The target is the acyl-ACP thioesterase from Lactobacillaceae, an enzyme that frees fatty acids from their acyl carrier protein. The binder is a nanobody of 116 residues. Both chains are numbered sequentially from the first residue shown.

Target sequence: MPAKEFEETHRVTFYETDVTNTVTPAMLINMIILASEDQTNSLGVGAKMVTELGIGWVVTQYKIDITRMPTIDETIKLKTQASCYNRYFAFREFWVHDASGAECVHIESIWVTMNHHTRKIVSIPEEVITPFETEQVKMIPRLGRPKRLDDADQLMTKDYRVRFFDIDGNGHVNNSRYFDWLLDALPMSFLTRHRLVSMNIRFENEVQYHHDVKSEAALVTDSNDPIVTKHHILLDNGDVATEAECHWQPIMN

Starting nanobody: QVQLQESGGGLVQPGGSLRLSCAASGDTDYIFLMGWYRQSPGKQRELVATIYTVLRTEHVYSVKGRFTISRENAKNAWYLQMNSLKPEDTGVYYCHALLEDDTHSWGQGTQVTVSS

Here is the predicted structure of the unmutated complex.
Amino acid sequence: MPAKEFEETHRVTFYETDVTNTVTPAMLINMIILASEDQTNSLGVGAKMVTELGIGWVVTQYKIDITRMPTIDETIKLKTQASCYNRYFAFREFWVHDASGAECVHIESIWVTMNHHTRKIVSIPEEVITPFETEQVKMIPRLGRPKRLDDADQLMTKDYRVRFFDIDGNGHVNNSRYFDWLLDALPMSFLTRHRLVSMNIRFENEVQYHHDVKSEAALVTDSNDPIVTKHHILLDNGDVATEAECHWQPIMN
Amino acid sequence: QVQLQESGGGLVQPGGSLRLSCAASGDTDYIFLMGWYRQSPGKQRELVATIYTVLRTEHVYSVKGRFTISRENAKNAWYLQMNSLKPEDTGVYYCHALLEDDTHSWGQGTQVTVSS
Repeated sequence: MPAKEFEETHRVTFYETDVTNTVTPAMLINMIILASEDQTNSLGVGAKMVTELGIGWVVTQYKIDITRMPTIDETIKLKTQASCYNRYFAFREFWVHDASGAECVHIESIWVTMNHHTRKIVSIPEEVITPFETEQVKMIPRLGRPKRLDDADQLMTKDYRVRFFDIDGNGHVNNSRYFDWLLDALPMSFLTRHRLVSMNIRFENEVQYHHDVKSEAALVTDSNDPIVTKHHILLDNGDVATEAECHWQPIMN
Repeated sequence: QVQLQESGGGLVQPGGSLRLSCAASGDTDYIFLMGWYRQSPGKQRELVATIYTVLRTEHVYSVKGRFTISRENAKNAWYLQMNSLKPEDTGVYYCHALLEDDTHSWGQGTQVTVSS
């Protein structure tokens, strides 16, 4: 029996798009997280209930596959499902369909529960997962590891400061901010001439208020179909906060 | 299947330092918790320190203030920095990995001896 699905309609607004008039990856994540929150609230296991247990959900990885990014003023359907879980990891999927029913985007994500007091990753409590009717499995689907930057890479680099407005209501850097930092290391000429077709992003360390971060990216040598870029976000101390691998295709005229 | 290899053990004088290393090979993408245990002569194996592959969260249990655990996810490796060593730290040190499917992997152990 498949787990419960949740669907809602969304109209793409001007502040969710960039100069190409398509949804940004950051705003895509905001849209699908809202759909997930709407499902969890509808089942009585939303953020309030989870916080009262002394825990919180933390995403560790997204894998995003894009046939076509929605455009400004487009009405889309967002679908989500908590597809399976094991003792420590929950696997949640998201889909974006256009008005014709064609799939535009598919997102796979891996989540853990963390005890706020001890800061340990804990077993997923049955009461937070049972209402979704999620299948318990031994091993959740594998999303792979993003390709890593290495010493031979020629780096494109930008520095960012974490600001008050980057911090969400839970006191954490908003997940969507990482996407802007990762991608903005690429030149505008690249971003306007290529469309993102997939992204694999893995979170390794938390970024905190008042810290600077460094975004570094490199083109994978000899990548062409698709063009591949590798990315990471570095903390002040040199630790990796986030790693990503992006696949691109030229925009055809 | 994950295989673990320890290194860095040996003989050291009291007050000295050692750095233990653990390198993982095989299906390492599924490791989520990494750690160090030790077995002192005449005692049961005890947990020393743990660290996660995700989020910066680590715990040191038995020897607070003298040992530090760290990781290099890119190398599938983690480390135990042992400072201000005392004779009671003598024992066999084992690296440990807990995988997403709740299976455990252990190294063969490396001897640490603290004596004059």

Every structure here is a computed model, and every verdict on binding rests on the scores of those modelled interfaces, not on a measurement.

In the starting model, all three CDRs meet the target, and a few framework residues help. CDR1 places Tyr30 against target Met139 and Arg142, and Phe32 against target Tyr88 and Phe89, while Asp29 forms a salt bridge with target Arg145. CDR2 lies along target strands. Its Tyr52 rests on Lys120 and Ile121 and hydrogen-bonds to the backbone of Ile121, Val54 and Leu55 cover nonpolar target side chains, and Arg56 pairs with target Asp239. In CDR3, Asp102 forms a salt bridge with target Arg87. The site is thus a mix of greasy patches and charged residues, many of them positive. Each edit below is made on the running best, which at first is this starting design.

## Step 1: Thr53 to Tyr

Thr53 sits in CDR2, where its small side chain only grazes target Arg202. The edit puts a large aromatic ring with a hydroxyl in its place.

The modelled interaction gets stronger, and this design becomes the running best. Tyr53 now lies against target Arg145. Nearby, Val54 gains contact with target Phe89, and Asp102 gains a hydrogen bond to target Tyr88, while Leu55 trades several contacts for one with Glu204. A plausible reason is that the broad ring covers an arginine that threonine is too small to reach.

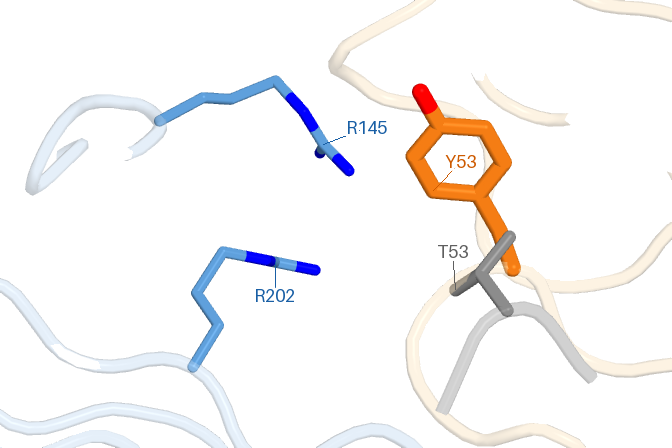
Thr53 to Tyr, with the old side chain in gray, the new one in orange, and target residues Arg145 and Arg202 in blue. Here and below, any dashes link polar atoms that lie close in one sampled model; the text follows the consensus of the predictions, so the two can differ.

## Step 2: Phe32 to Asn

Phe32, in CDR1, is buried against target Tyr88, Phe89 and Ile121. The edit swaps this ring for a short, polar amide.

By the score the variant is far inferior, and the running best stays. The model no longer settles on a trustworthy placement, so no new contacts can be read. Asparagine probably cannot replace the greasy surface that phenylalanine offers to three nonpolar or aromatic neighbors.

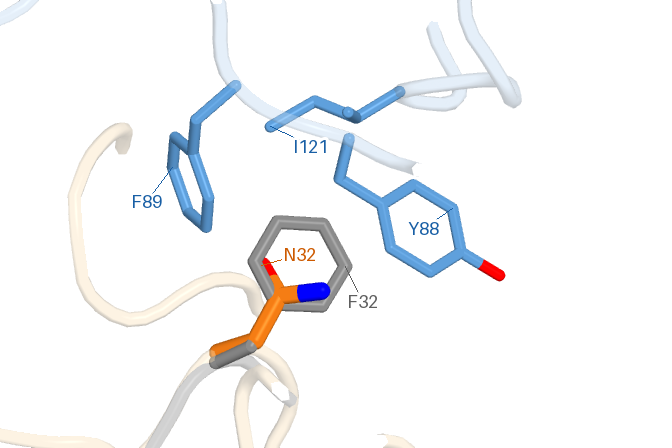
Phe32 to Asn, shown with target residues Tyr88, Phe89 and Ile121.

## Step 3: Arg56 to Gly

Arg56 is in CDR2. Its backbone hydrogen-bonds with the backbone of target Glu204, and in the starting model its side chain also reaches Asn205 and Asp239. Glycine keeps a backbone but has no side chain.

The predicted effect is strongly negative, so the edit is dropped. The modelled complex loses its definite arrangement. The likely cost is the positive charge, which suits a neighborhood containing target Asp239.

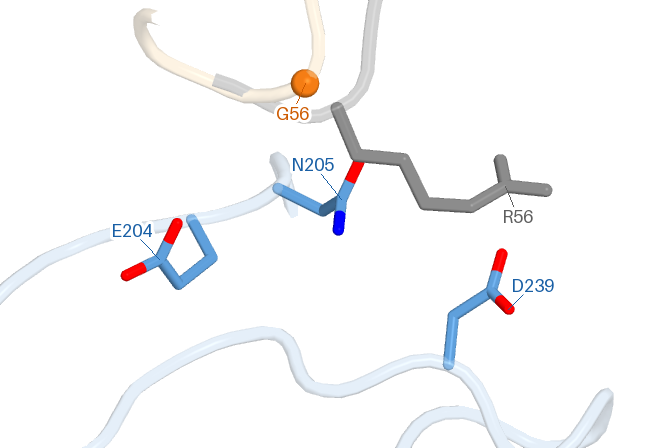
Arg56 to Gly, shown with target residues Glu204, Asn205 and Asp239.

## Step 4: His59 to Trp

His59, near the end of CDR2, lies against target Lys120. The edit replaces it with the largest aromatic side chain.

This variant is predicted to bind worse, and the running best is unchanged. Trp59 touches both Arg119 and Lys120 of the target, though Leu55 loses its contact with Glu204. More contact at the edited position comes with a poorer score, so the contacts do not clearly explain the result.

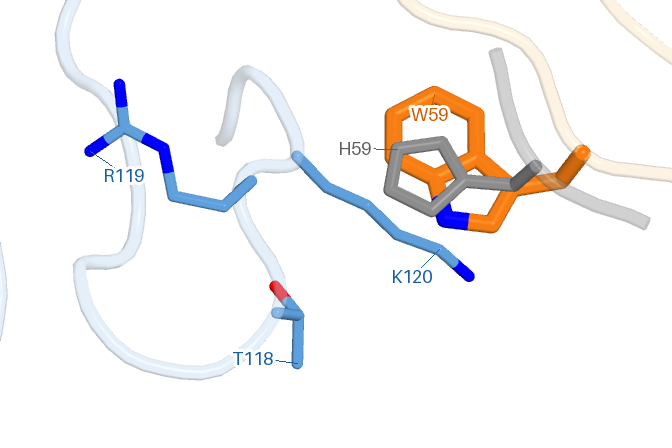
His59 to Trp, shown with target residues Thr118, Arg119 and Lys120.

## Step 5: His59 to Tyr

The same histidine, still resting on target Lys120, is now exchanged for tyrosine, an aromatic residue closer to it in size than tryptophan.

The modelled interaction gets much weaker, and His59 is kept. Here the prediction gives no dependable docking at all. Being aromatic is evidently not enough at this position, but nothing in the contacts shows why tyrosine fares worse than tryptophan.

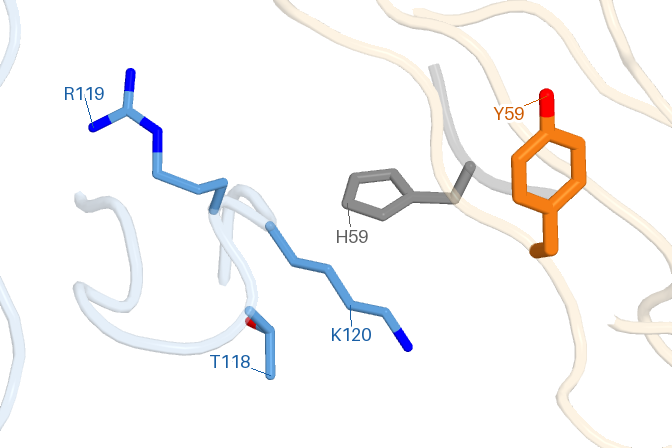
His59 to Tyr, shown with target residues Thr118, Arg119 and Lys120.

## Step 6: Leu55 to Asn

Leu55, in the middle of CDR2, touches target Thr60, Ile121 and Glu204. Asparagine is of similar size but polar.

The score puts this variant far behind, and it is not carried forward. The binder's position on the target becomes uncertain. The probable reason is polarity, since an amide gains little from lying against Ile121.

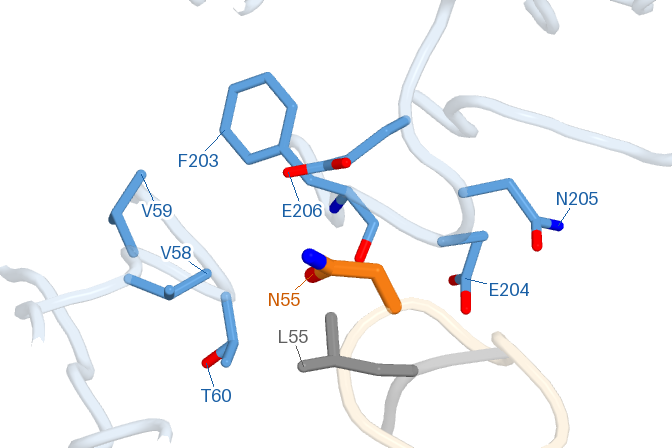
Leu55 to Asn, shown with target residues Val58, Val59, Thr60, Phe203, Glu204, Asn205 and Glu206.

## Step 7: Arg56 to Pro

Arg56 returns, with its backbone still paired to that of target Glu204. Proline removes the charged side chain and also lacks the backbone N–H that other residues have.

Binding is predicted to be far worse, so arginine stays. As with glycine, no reliable interface emerges. Loss of the positive charge is common to both edits, and proline's restricted backbone may add to the harm.

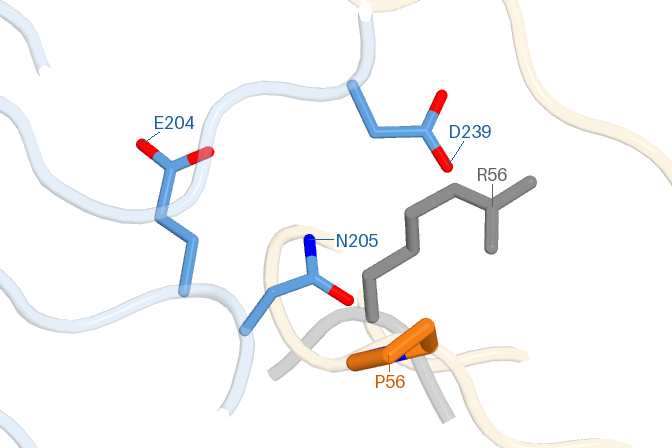
Arg56 to Pro, shown with target residues Glu204, Asn205 and Asp239.

## Step 8: Tyr52 to Ile

Tyr52, in CDR2, lies over target Lys120 and Ile121, and its side chain hydrogen-bonds to the backbone of Ile121. Isoleucine is greasy but has neither ring nor hydroxyl.

The predicted effect is negative and large, and the running best stands. The model cannot place the variant with any assurance. Isoleucine can offer nonpolar contact, but it cannot make the side-chain hydrogen bond, which is a likely part of the loss.

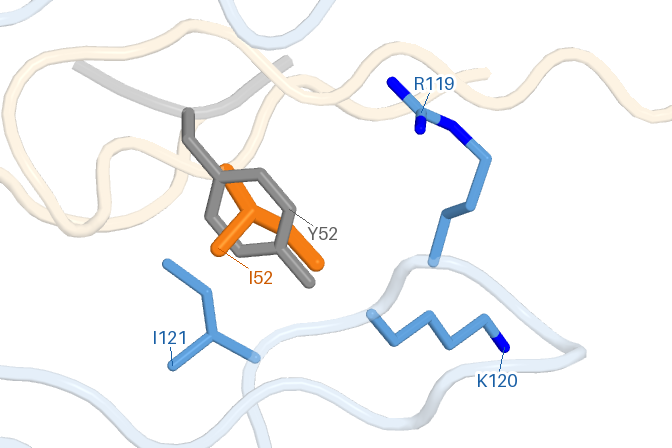
Tyr52 to Ile, with the variant laid onto the earlier design's pose, shown with target residues Arg119, Lys120 and Ile121.

## Step 9: Tyr52 to Phe

This edit at the same position is subtler. Phenylalanine keeps the ring that covers target Lys120 and Ile121 and removes only the hydroxyl, and with it the hydrogen bond to the backbone of Ile121.

Even so, the variant is much inferior by the score, and Tyr52 remains. Again there is no well-defined complex to inspect. Since the hydroxyl is the only group removed, its hydrogen bond probably matters a good deal.

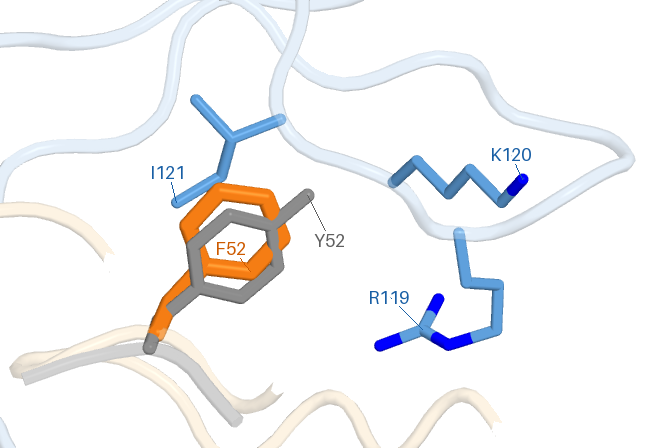
Tyr52 to Phe, shown with target residues Arg119, Lys120 and Ile121.

## Step 10: Tyr52 to Trp

Tryptophan brings a bigger ring system to the place where Tyr52 contacts target Lys120 and Ile121.

The modelled interaction gets weaker, though less drastically than with isoleucine or phenylalanine, and the edit is not kept. Trp52 touches target Tyr88 and Ile121, but the hydrogen bond to the Ile121 backbone is gone. Asp27 gains a salt bridge with target Arg142, and the backbone of Glu100 gains a hydrogen bond to Asn86. Against that, Tyr30 loses Met139, Phe32 loses Ile121, and Val54 loses Phe89. The larger ring seems to buy its contacts at the expense of its neighbors'.

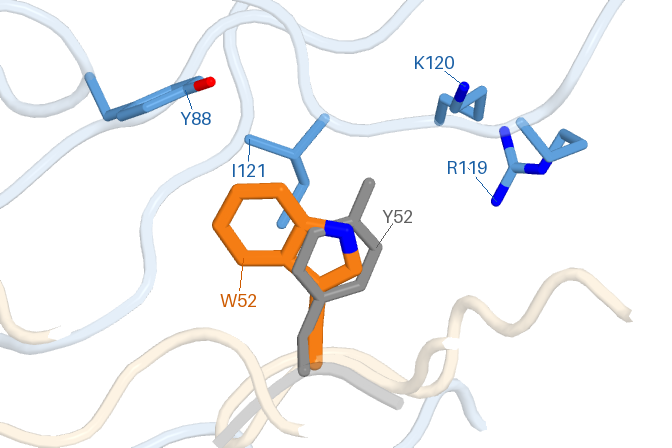
Tyr52 to Trp, shown with target residues Tyr88, Arg119, Lys120 and Ile121.

## Step 11: Asp102 to Gly

Asp102, in CDR3, forms a salt bridge with target Arg87 and a hydrogen bond to target Tyr88. Glycine removes the side chain entirely.

Binding is predicted to be far worse, and aspartate is retained. The modelled partners no longer come together convincingly. The simplest reading is that target Arg87 loses its negatively charged partner.

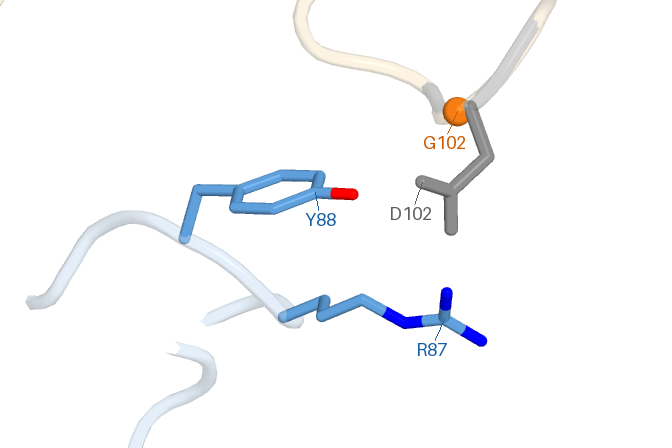
Asp102 to Gly, with the variant laid onto the earlier design's pose, shown with target residues Arg87 and Tyr88.

## Step 12: Tyr30 to Met

Tyr30, in CDR1, spans target Met139 and Arg142. Methionine is flexible and nonpolar, without an aromatic ring.

The variant is inferior by the score, so the running best does not change. Met30 still touches Met139 but no longer Arg142. The flat ring of tyrosine probably serves both neighbors better than a thin, flexible chain.

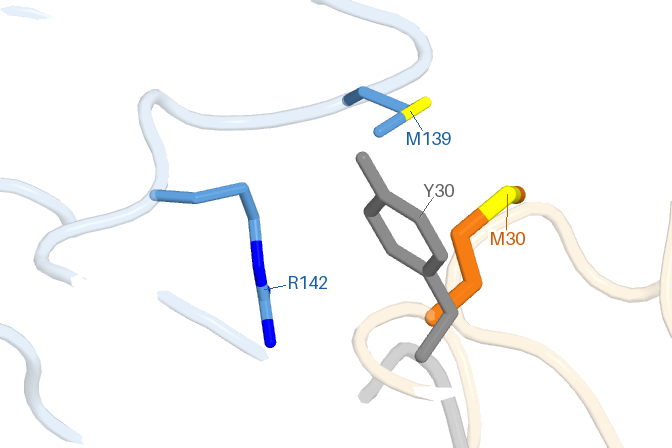
Tyr30 to Met, shown with target residues Met139 and Arg142.

## Step 13: Asp101 to Tyr

Asp101, in CDR3, contacts target Lys138 and Met139. The edit replaces a small acid with a bulky, uncharged aromatic residue.

The predicted effect is severely negative, and the edit is set aside. The model offers no interface worth trusting. Losing a negative charge beside Lys138 is one likely cause, and the added bulk is another; this single edit cannot separate them.

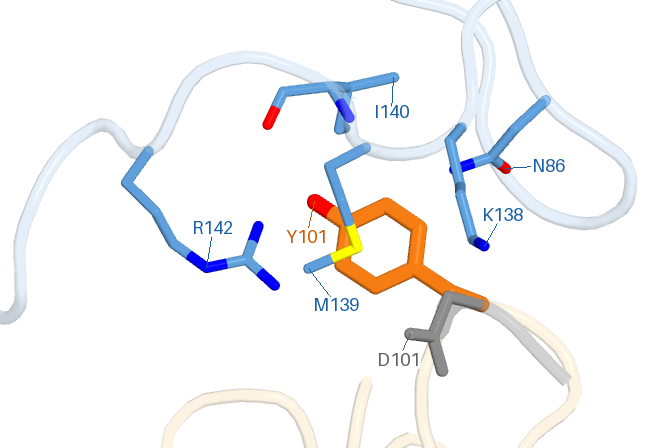
Asp101 to Tyr, with the variant laid onto the earlier design's pose, shown with target residues Asn86, Lys138, Met139, Ile140 and Arg142.

## Step 14: Leu55 to Ile

Leu55 is edited again while touching target Thr60, Ile121 and Glu204. Isoleucine has the same number of carbons but branches closer to the backbone.

This design is predicted to bind better and becomes the running best. Ile55 keeps its contact with target Ile121, although those with Thr60 and Glu204 are no longer seen. The shorter contact list does not explain the gain; what can be said is that the side chain facing Ile121 stays nonpolar.

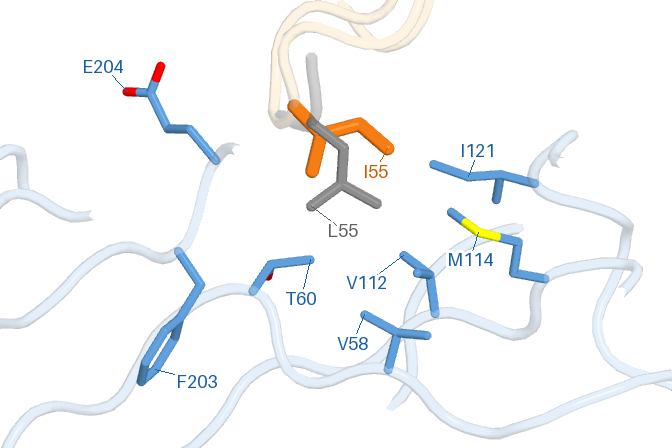
Leu55 to Ile, shown with target residues Val58, Thr60, Val112, Met114, Ile121, Phe203 and Glu204.

## Step 15: Thr57 to Val

Thr57, in CDR2, makes only a light contact with target Arg119. Valine is nearly the same size but replaces the hydroxyl with a methyl group.

The score favors the variant, which is carried forward as the running best. Val57 lightly touches Met114 as well as Arg119, and His59 gains a hydrogen bond to the backbone of target Thr118. A nonpolar side chain plausibly suits the approach to Met114 better.

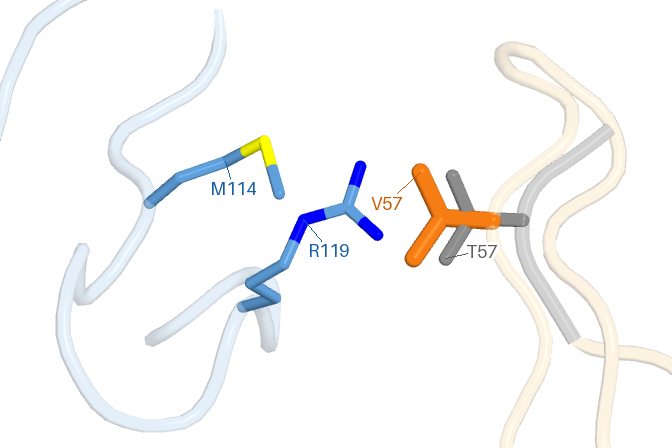
Thr57 to Val, shown with target residues Met114 and Arg119.

## Step 16: Leu98 to Arg

Leu98, at the start of CDR3, just brushes target Tyr88. The edit exchanges a greasy side chain for a long, positively charged one.

The modelled interaction gets weaker, and leucine stays. Arg98 makes the same slight contact with Tyr88, so the contacts do not account for the loss.

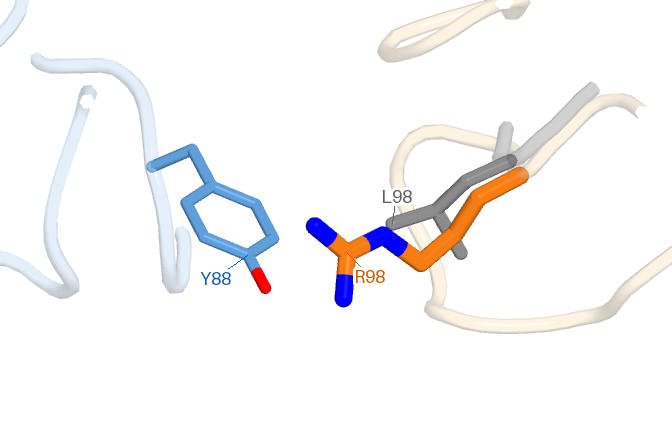
Leu98 to Arg, shown with target residue Tyr88.

## Step 17: Val54 to Met

Val54, in CDR2, sits against target Thr60 and Phe89. Methionine is also nonpolar, but longer.

Binding is predicted to be worse, and valine is kept. Met54 holds both contacts and adds Arg202, yet His59 loses its hydrogen bond to the Thr118 backbone. The extra length may disturb this closely fitted stretch more than the added contact repays.

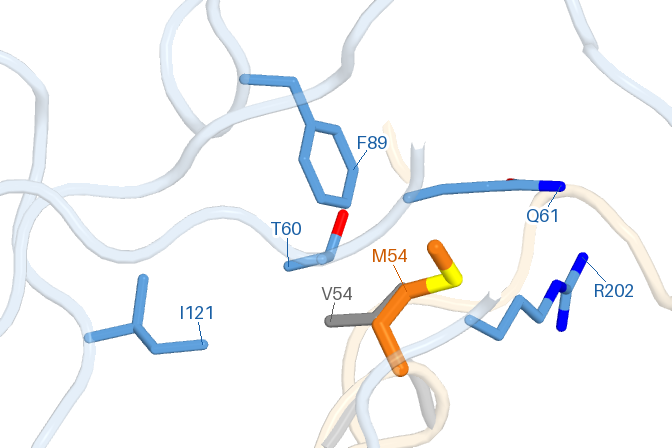
Val54 to Met, shown with target residues Thr60, Gln61, Phe89, Ile121 and Arg202.

## The design that results

The overall best is the design from step 15, which carries Thr53 to Tyr, Leu55 to Ile and Thr57 to Val. By the score it is far superior to the starting nanobody, and its modelled interface is well defined. Whether it binds in reality is unknown.

Final nanobody: QVQLQESGGGLVQPGGSLRLSCAASGDTDYIFLMGWYRQSPGKQRELVATIYYVIRVEHVYSVKGRFTISRENAKNAWYLQMNSLKPEDTGVYYCHALLEDDTHSWGQGTQVTVSS

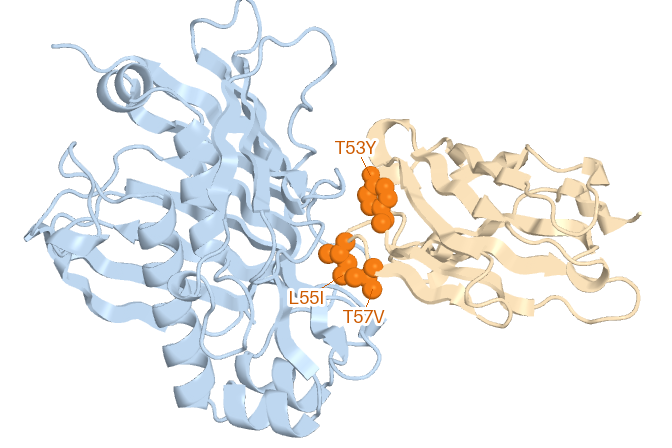
The whole final complex, with the target in pale blue, the binder in pale orange, and the side chains that differ from the start as orange spheres.

## What this target wants from a binder

The predictions favor a binder that matches both the greasy and the charged parts of this site. Around target Tyr88, Phe89 and Ile121, they favor an aromatic, nonpolar side chain at position 32 and a compact nonpolar one at 54. Position 55 wants a nonpolar residue facing Ile121, with isoleucine preferred to leucine and polar asparagine avoided. Position 52 is best left as tyrosine, because no replacement tried keeps both its ring and its hydrogen bond to the Ile121 backbone.

Charge matters as much. The target's arginines and lysines favor acids in CDR3: Asp102 opposite Arg87, and Asp101 near Lys138, though there bulk may also count. Arg56 suits the side near Asp239, and neither glycine nor proline replaces it. Aromatic rings appear useful beside arginines too, with Tyr30 by Arg142 and Tyr53 by Arg145.

Position 57 favors small, nonpolar valine over threonine. His59 is best kept, since larger or different rings score worse for reasons the contacts leave open, and Leu98 is better not made positive. Above all, a longer contact list is no guarantee: Trp59 and Met54 both touch more of the target, and both are predicted to bind worse.